# Fitting a nanobody to an integrase DNA-binding domain

Greasy side chains, charges and bare backbone each ask something different of a partner, and this site offered all three. It lay on an integrase DNA-binding domain-containing protein from Roseomonas mucosa, where a glycine-rich strand and loop ran near a helix bearing both acids and bases. The problem was to cover the nonpolar surface without stranding polar groups.

Target sequence: MKVRALLAKGEAKRTSDGGNLYLVVTGPETGNWALRYMREGKAREMGLGAAVLDGRGAGLTLAEARDEAARLVRILRDGGDPLAVWIGME

Starting nanobody sequence: QVQLQESGGGLVQAGGSLRLSCAASGSTPGIYRMDWDRQAPGKQRELVATILALGRTNYADSVKGRFTISRDNAKNTVYLQMNSLKPEDTAVYYCNADAPYDDGKPKRYWGQGTQVTVSS

Here is the predicted structure of the unmutated complex.
Amino acid sequence: MKVRALLAKGEAKRTSDGGNLYLVVTGPETGNWALRYMREGKAREMGLGAAVLDGRGAGLTLAEARDEAARLVRILRDGGDPLAVWIGME
Amino acid sequence: QVQLQESGGGLVQAGGSLRLSCAASGSTPGIYRMDWDRQAPGKQRELVATILALGRTNYADSVKGRFTISRDNAKNTVYLQMNSLKPEDTAVYYCNADAPYDDGKPKRYWGQGTQVTVSS
Repeated sequence: MKVRALLAKGEAKRTSDGGNLYLVVTGPETGNWALRYMREGKAREMGLGAAVLDGRGAGLTLAEARDEAARLVRILRDGGDPLAVWIGME
Repeated sequence: QVQLQESGGGLVQAGGSLRLSCAASGSTPGIYRMDWDRQAPGKQRELVATILALGRTNYADSVKGRFTISRDNAKNTVYLQMNSLKPEDTAVYYCNADAPYDDGKPKRYWGQGTQVTVSS
């Protein structure tokens, strides 16, 4: 995935990283990570935070987004629902 | 519907500390992300801190090492611990949350904001 080029282009669309992870661009330099998956025959989407290019700011780089997506996909494989997980302090 | 209520703002001297709270109520099943944003007068709103479904946290560069986001699941409350405060941290602080909506797409909910003022 070419995150810098997609953000610079600024075309509003969802671009797959080849799996469940998507970059959702809403305008110039404005992008968010999302997890998209099927559960019980329904499409689901879960926002993962702002996209950043170099680890600056309060968002996720591509590498961080891939890691978060992989952790959530493991919940799916185990029969869970990523949307049922409440964050932070289990 | 999700309602978010911020508290803990106020006036503090530079170098001091404050803890902001954001309590979520109403229909809250499925909240999977909460953020703190801030907006100073005449400036654009800035994302300050994020906590994700599995506990990952991220911070704006200007607050790294000074601010800590955390969550209490039993109370459906997220906190922002703000240490070593500077006059530049003066802003209205907003909490916001993502939760699923009827079509399976995320919806974002916002609190009303709490004022933080840091004096020299």

Residues are numbered sequentially along each chain, not by an antibody scheme. All structures and binding outcomes here were computed, not measured. Mutations were always in the nanobody, and each mutant was built on and compared with the incumbent, the best design up to that point.

## Mutant 1: I51Q, R56N and K105R

With I51Q, R56N and K105R together, predicted affinity fell. The binder's R56, in CDR2, had formed salt bridges with target D67 and E68, whereas I51 and K105 had contributed little contact. Losing that charge was a plausible cause, but the mutant had no reliable pose to inspect.

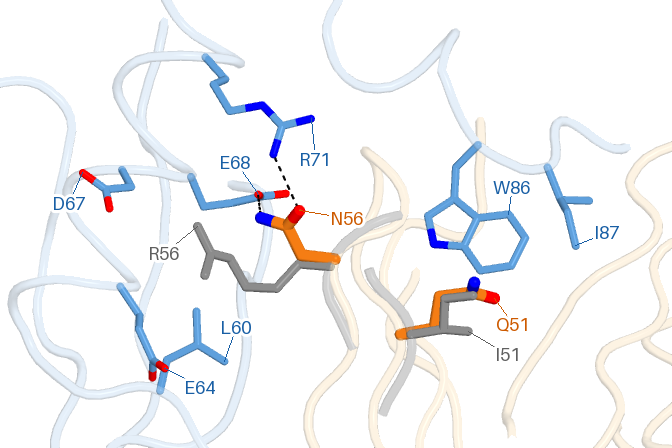
R56N and I51Q near target D67, E68 and W86, with old side chains gray, new ones orange and target residues blue. Each close-up shows one of several predicted models, with close polar atoms joined by dashes; the discussion ignores those that don't recur across predictions.

## Mutant 2: R56L

R56L alone was predicted to bind worse. Leucine lay against target L60 and E68 but could not make arginine's salt bridges, and the binder's L52 lost touch with L60. Pairing with the acids apparently outweighed the cost of sitting near the target's positive R71.

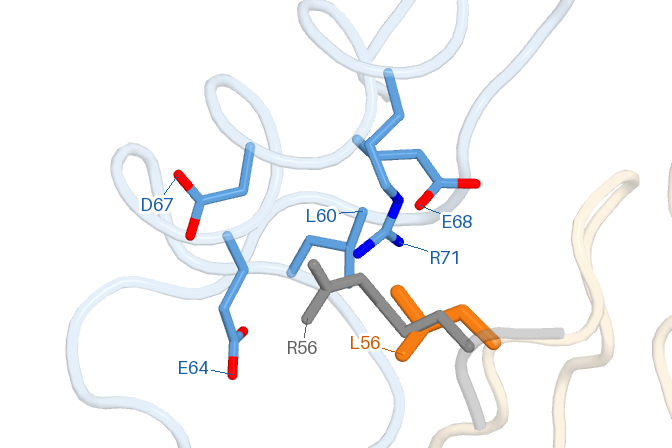
R56L beside target L60, D67, E68 and R71.

## Mutant 3: L52F

Predicted affinity dropped sharply with L52F. This CDR2 leucine had nestled against target L48, L60 and E68, and phenylalanine left no dependable pose. The rigid ring may have been too large for that space.

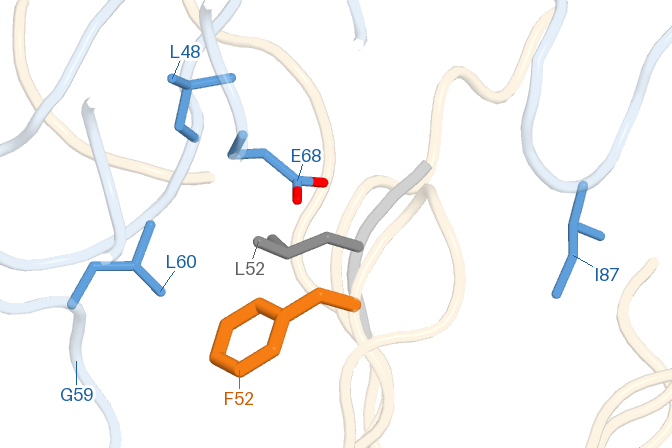
L52F among target L48, L60 and E68.

## Mutant 4: N58D

N58D was predicted to bind far worse. The CDR2 asparagine had rested on target A58, and the mutant could not be placed with confidence. Aspartate is nearly the same size, so the likelier problem was a negative charge near the target's acidic helix.

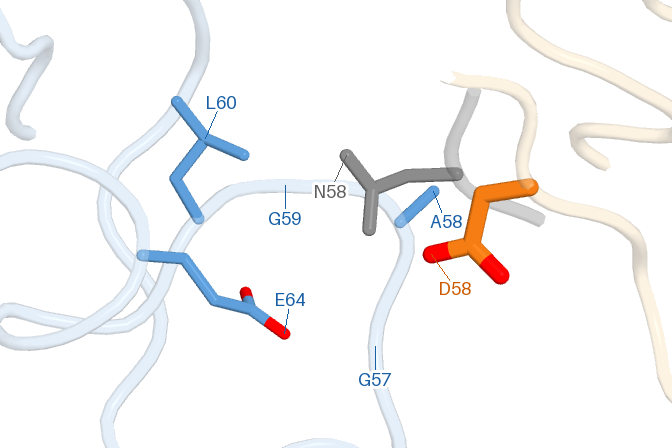
N58D near target A58, G59 and E64.

## Mutant 5: Y32N, A53P and P100G

Combining Y32N, A53P and P100G lowered predicted affinity. In CDR1, Y32 had covered target M46, G47 and L83, while P100 in CDR3 also met L83 and A53 in CDR2 only grazed the target. The mutations trimmed two packing side chains and altered backbone flexibility, but the uncertain pose could not separate these effects.

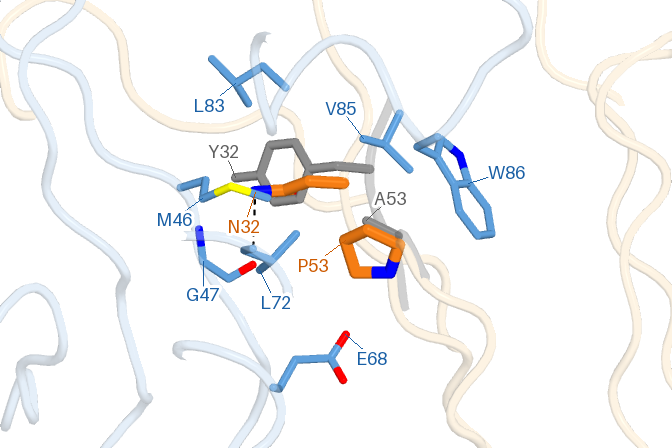
Y32N and A53P near target M46, G47, L83 and W86.

## Mutant 6: G30F, Y32H and R33L

The CDR1 mutations G30F, Y32H and R33L gave a mutant predicted to bind worse. Bulk was added where glycine had brushed target L83, the ring over target M46 shrank, and the arginine on target G49 was replaced. No trustworthy pose emerged to show which mattered.

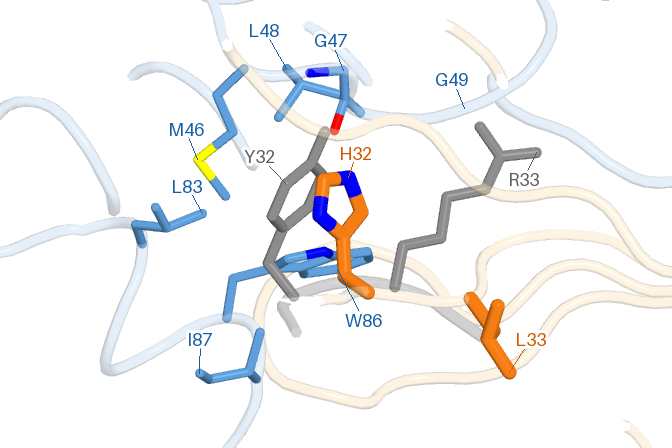
Y32H and R33L near target M46, G47, G49 and L83.

## Mutant 7: L54F, N58K and D98N

Predicted affinity rose greatly with L54F, N58K and D98N, and this mutant became the incumbent. In CDR2, F54 kept leucine's packing on target R71, L72 and V85 and reached I75 too, though a backbone hydrogen bond to R71 disappeared. K58 stayed on target A58, adding a hydrogen bond to the G59 backbone and a salt bridge with E64. Position 98 in CDR3 made no lasting contact either way.

Broader nonpolar coverage and a complementary charge both made chemical sense, although neither was tested alone. The binder's R33 also gained a hydrogen bond to the target's G47 backbone.

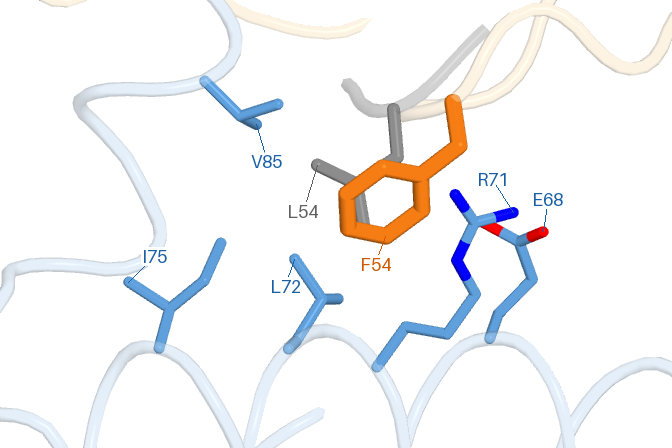
L54F against target R71, L72, I75 and V85.

## Mutant 8: Y32N

On its own, Y32N caused a steep fall in predicted affinity. Asparagine kept the hydrogen bond to the target's G47 backbone, but of tyrosine's packing on M46, G47, L83 and W86, only M46 remained. The neighboring binder residue R33 lost contacts too. The ring's breadth therefore seemed to supply something the hydrogen bond could not.

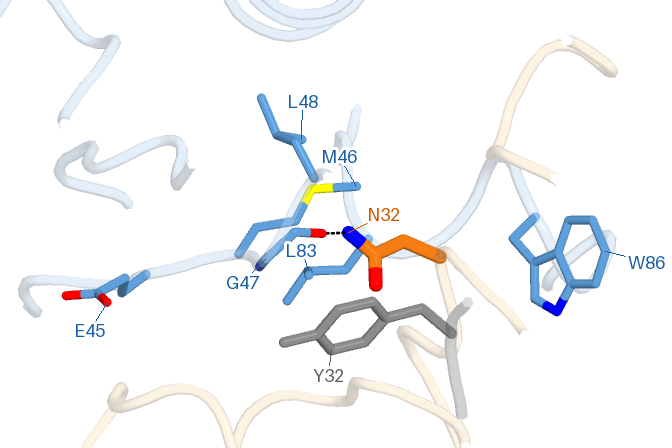
Y32N near target M46, G47, L83 and W86.

## Mutant 9: P100D, G104T and R108L

The CDR3 combination P100D, G104T and R108L was predicted to bind much worse. G104 had made a backbone-to-backbone hydrogen bond with target E45, which T104 lacked. D100 brought an acid near that same glutamate, and L108 lost arginine's faint contact with target N32. The missing bond and charge repulsion were both reasonable suspects.

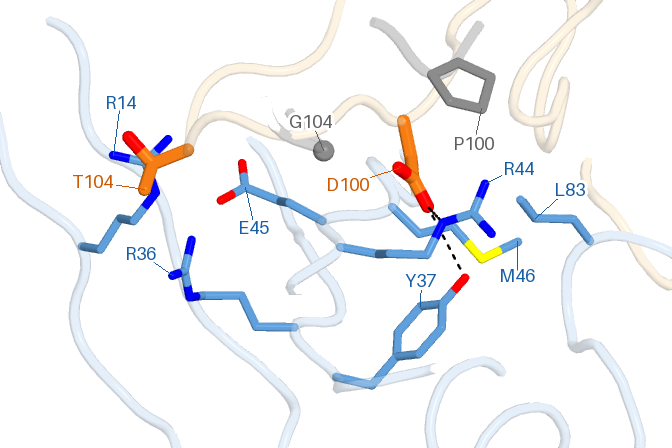
P100D and G104T near target E45, M46 and L83.

## Mutant 10: P106Y

P106Y lowered predicted affinity substantially. Tyrosine still lay on target E45, as the CDR3 proline had, but the pose shifted and the binder's Y32 came away from target L83 and W86. Proline restricts its own backbone, so it may have held the loop in a useful shape.

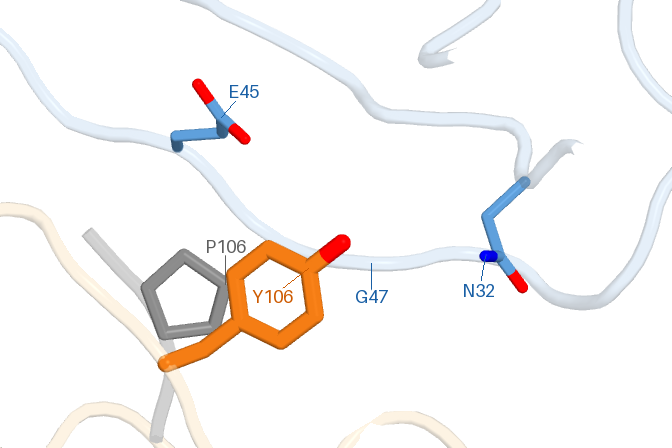
P106Y beside target N32, E45 and G47.

## Mutant 11: P106I

P106I was also predicted to bind worse. Isoleucine exchanged target E45 for L83, while binder residues 32, 33 and 53 lost their packing on target W86 and others took it up. That both an aromatic and an aliphatic replacement fared worse supported a structural role for proline.

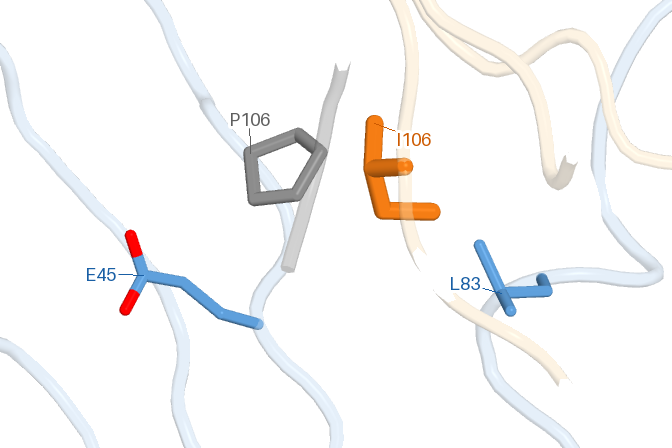
P106I with target E45 and L83.

## Mutant 12: R33Q, A53I and K105L

Predicted affinity declined with R33Q, A53I and K105L. The binder's R33 had hydrogen-bonded to the target's G47 backbone and packed on L48, G49 and W86, whereas glutamine only skimmed them. I53 added target L72 to alanine's contacts, and L105 removed a positive charge near target R14. Those apparent gains may have been too small to offset the loss at 33.

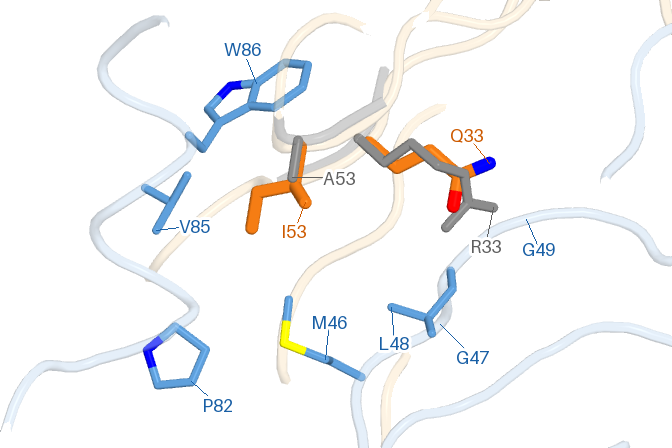
A53I and R33Q near target G47, G49, V85 and W86.

## Mutant 13: R33W

R33W reduced predicted affinity. Tryptophan spread over target N32, G47, L48 and G49 but gave up arginine's hydrogen bond and its contact with W86. The binder's Y32 also switched its backbone partner from target G47 to E45. The double ring may have been too bulky to sit well here.

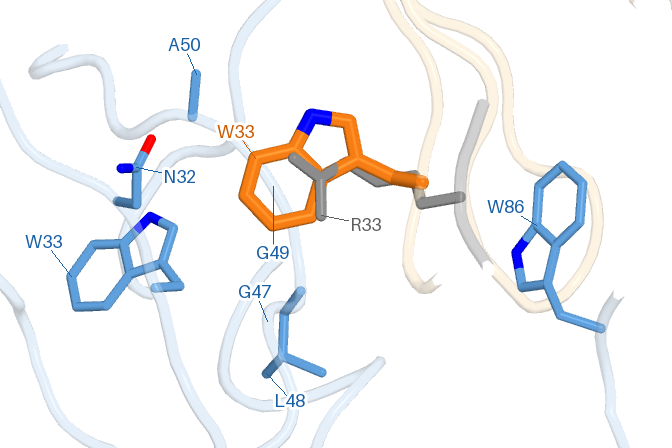
R33W over target N32, G47, L48 and G49.

## Mutant 14: R33Y

R33Y was predicted to bind better and became the incumbent. Tyrosine packed along target G47, L48 and G49, likewise without arginine's hydrogen bond, while binder P29 gained target L83 and binder I31 and M34 met target W86. Glycines leave a flat surface that can suit a ring. Tyrosine's smaller size may have been its advantage over tryptophan, though their similar contacts did not settle this.

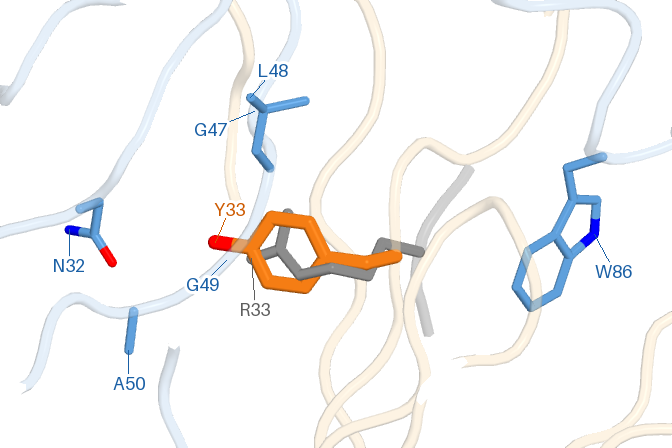
R33Y over target G47, L48 and G49.

## Mutant 15: M34F, T50L and R56H

With M34F, T50L and R56H, predicted affinity fell heavily. F34 lost methionine's contact with target W86, and H56 lost arginine's salt bridges, by then with target E64 and E68. L50 sat more firmly on target A58 than threonine had. The result fitted the earlier losses at 56, but position 34 could have shared the blame.

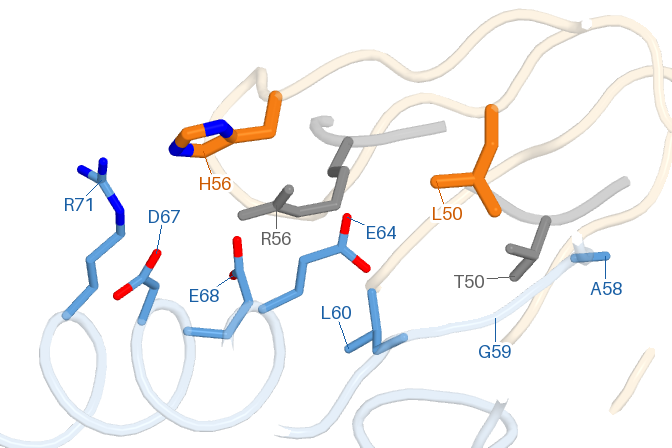
R56H and T50L near target A58, E64 and E68.

## Mutant 16: I31L, F54R and G104P

The mutant carrying I31L, F54R and G104P was predicted to bind far worse, and its pose moved. R54 formed a salt bridge with target E68, but it abandoned L72, I75 and V85 and put like charge beside target R71. L31 left target W86 for L83 and I87, and P104 traded the backbone bond with target E45 for one to R14. Any of these could have outweighed the new salt bridge.

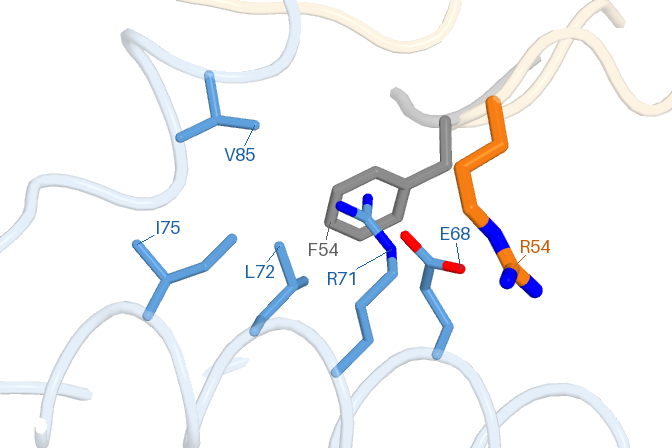
F54R among target E68, R71, L72, I75 and V85.

## Mutant 17: I31R

I31R brought predicted affinity down. Arginine still touched target W86, but elsewhere in CDR1, P29 lost target L83 and Y32 lost target M46 and G47. The long, charged side chain seemed to unsettle its neighbors.

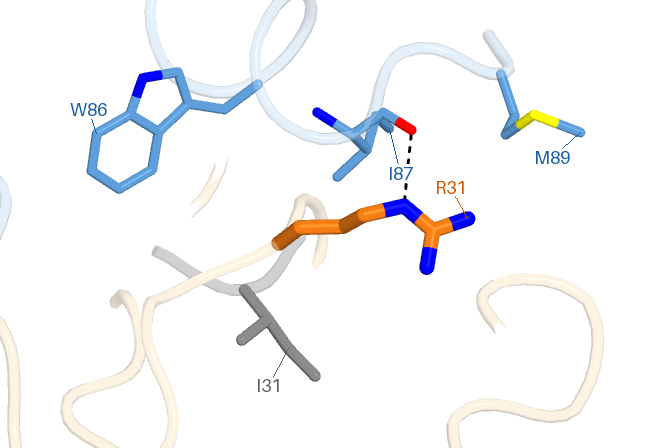
I31R near target W86, I87 and M89.

## Mutant 18: P29W

Predicted affinity rose with P29W, making it the incumbent. The CDR1 proline had met only target L83, whereas tryptophan covered L83, A84 and I87. Binder G30 gained a backbone-to-backbone hydrogen bond with target L83, and binder Y32 left target G47 and L83, reaching L48 and hydrogen-bonding to E68. Extra nonpolar burial and a resettled loop probably both helped.

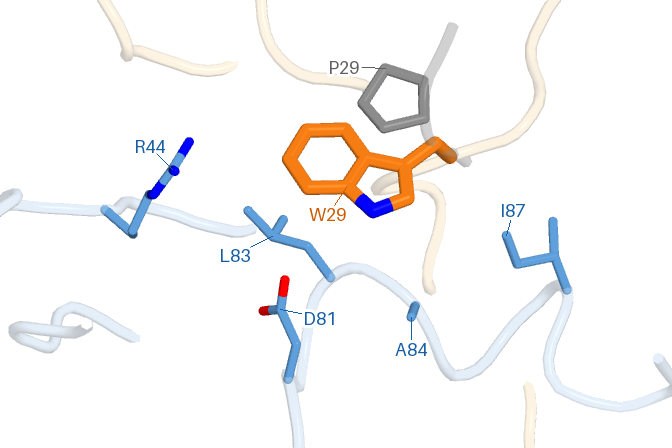
P29W against target L83, A84 and I87.

## What this target wants from a binder

The best design overall carried P29W, R33Y, L54F, N58K and D98N. It had a confidently modelled interface and was predicted to bind far better than the starting nanobody.

Final nanobody sequence: QVQLQESGGGLVQAGGSLRLSCAASGSTWGIYYMDWDRQAPGKQRELVATILAFGRTKYADSVKGRFTISRDNAKNTVYLQMNSLKPEDTAVYYCNANAPYDDGKPKRYWGQGTQVTVSS

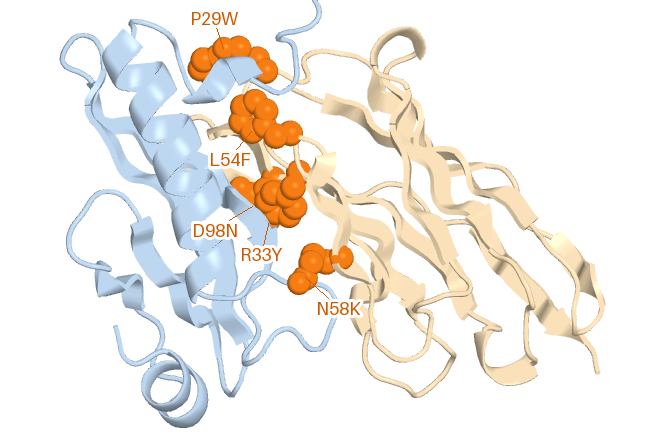
The final complex, with the target pale blue, the binder pale orange and side chains that differ from the start as orange spheres.

The predictions favored a CDR1 rich in rings: W29 on the target's nonpolar L83, A84 and I87, Y32 reaching from target M46 to the helix, and Y33 along the target's glycine-rich strand. Binder I31 and M34 lay against target W86.

In CDR2, they favored leucine at 52 and positive side chains at 56 and 58, facing target E64 and E68, with F54 on the patch around target I75 and V85. The support for F54 and K58 came from a combined mutant. In CDR3, they favored keeping proline at 106, beside target E45.

The predictions argued against an acid at binder position 58, loss of charge at 56, a small polar residue at 32 and arginine at 31. Added bulk had to suit its position, since tryptophan was favored at 29 but not at 33, and phenylalanine was strongly disfavored at 52.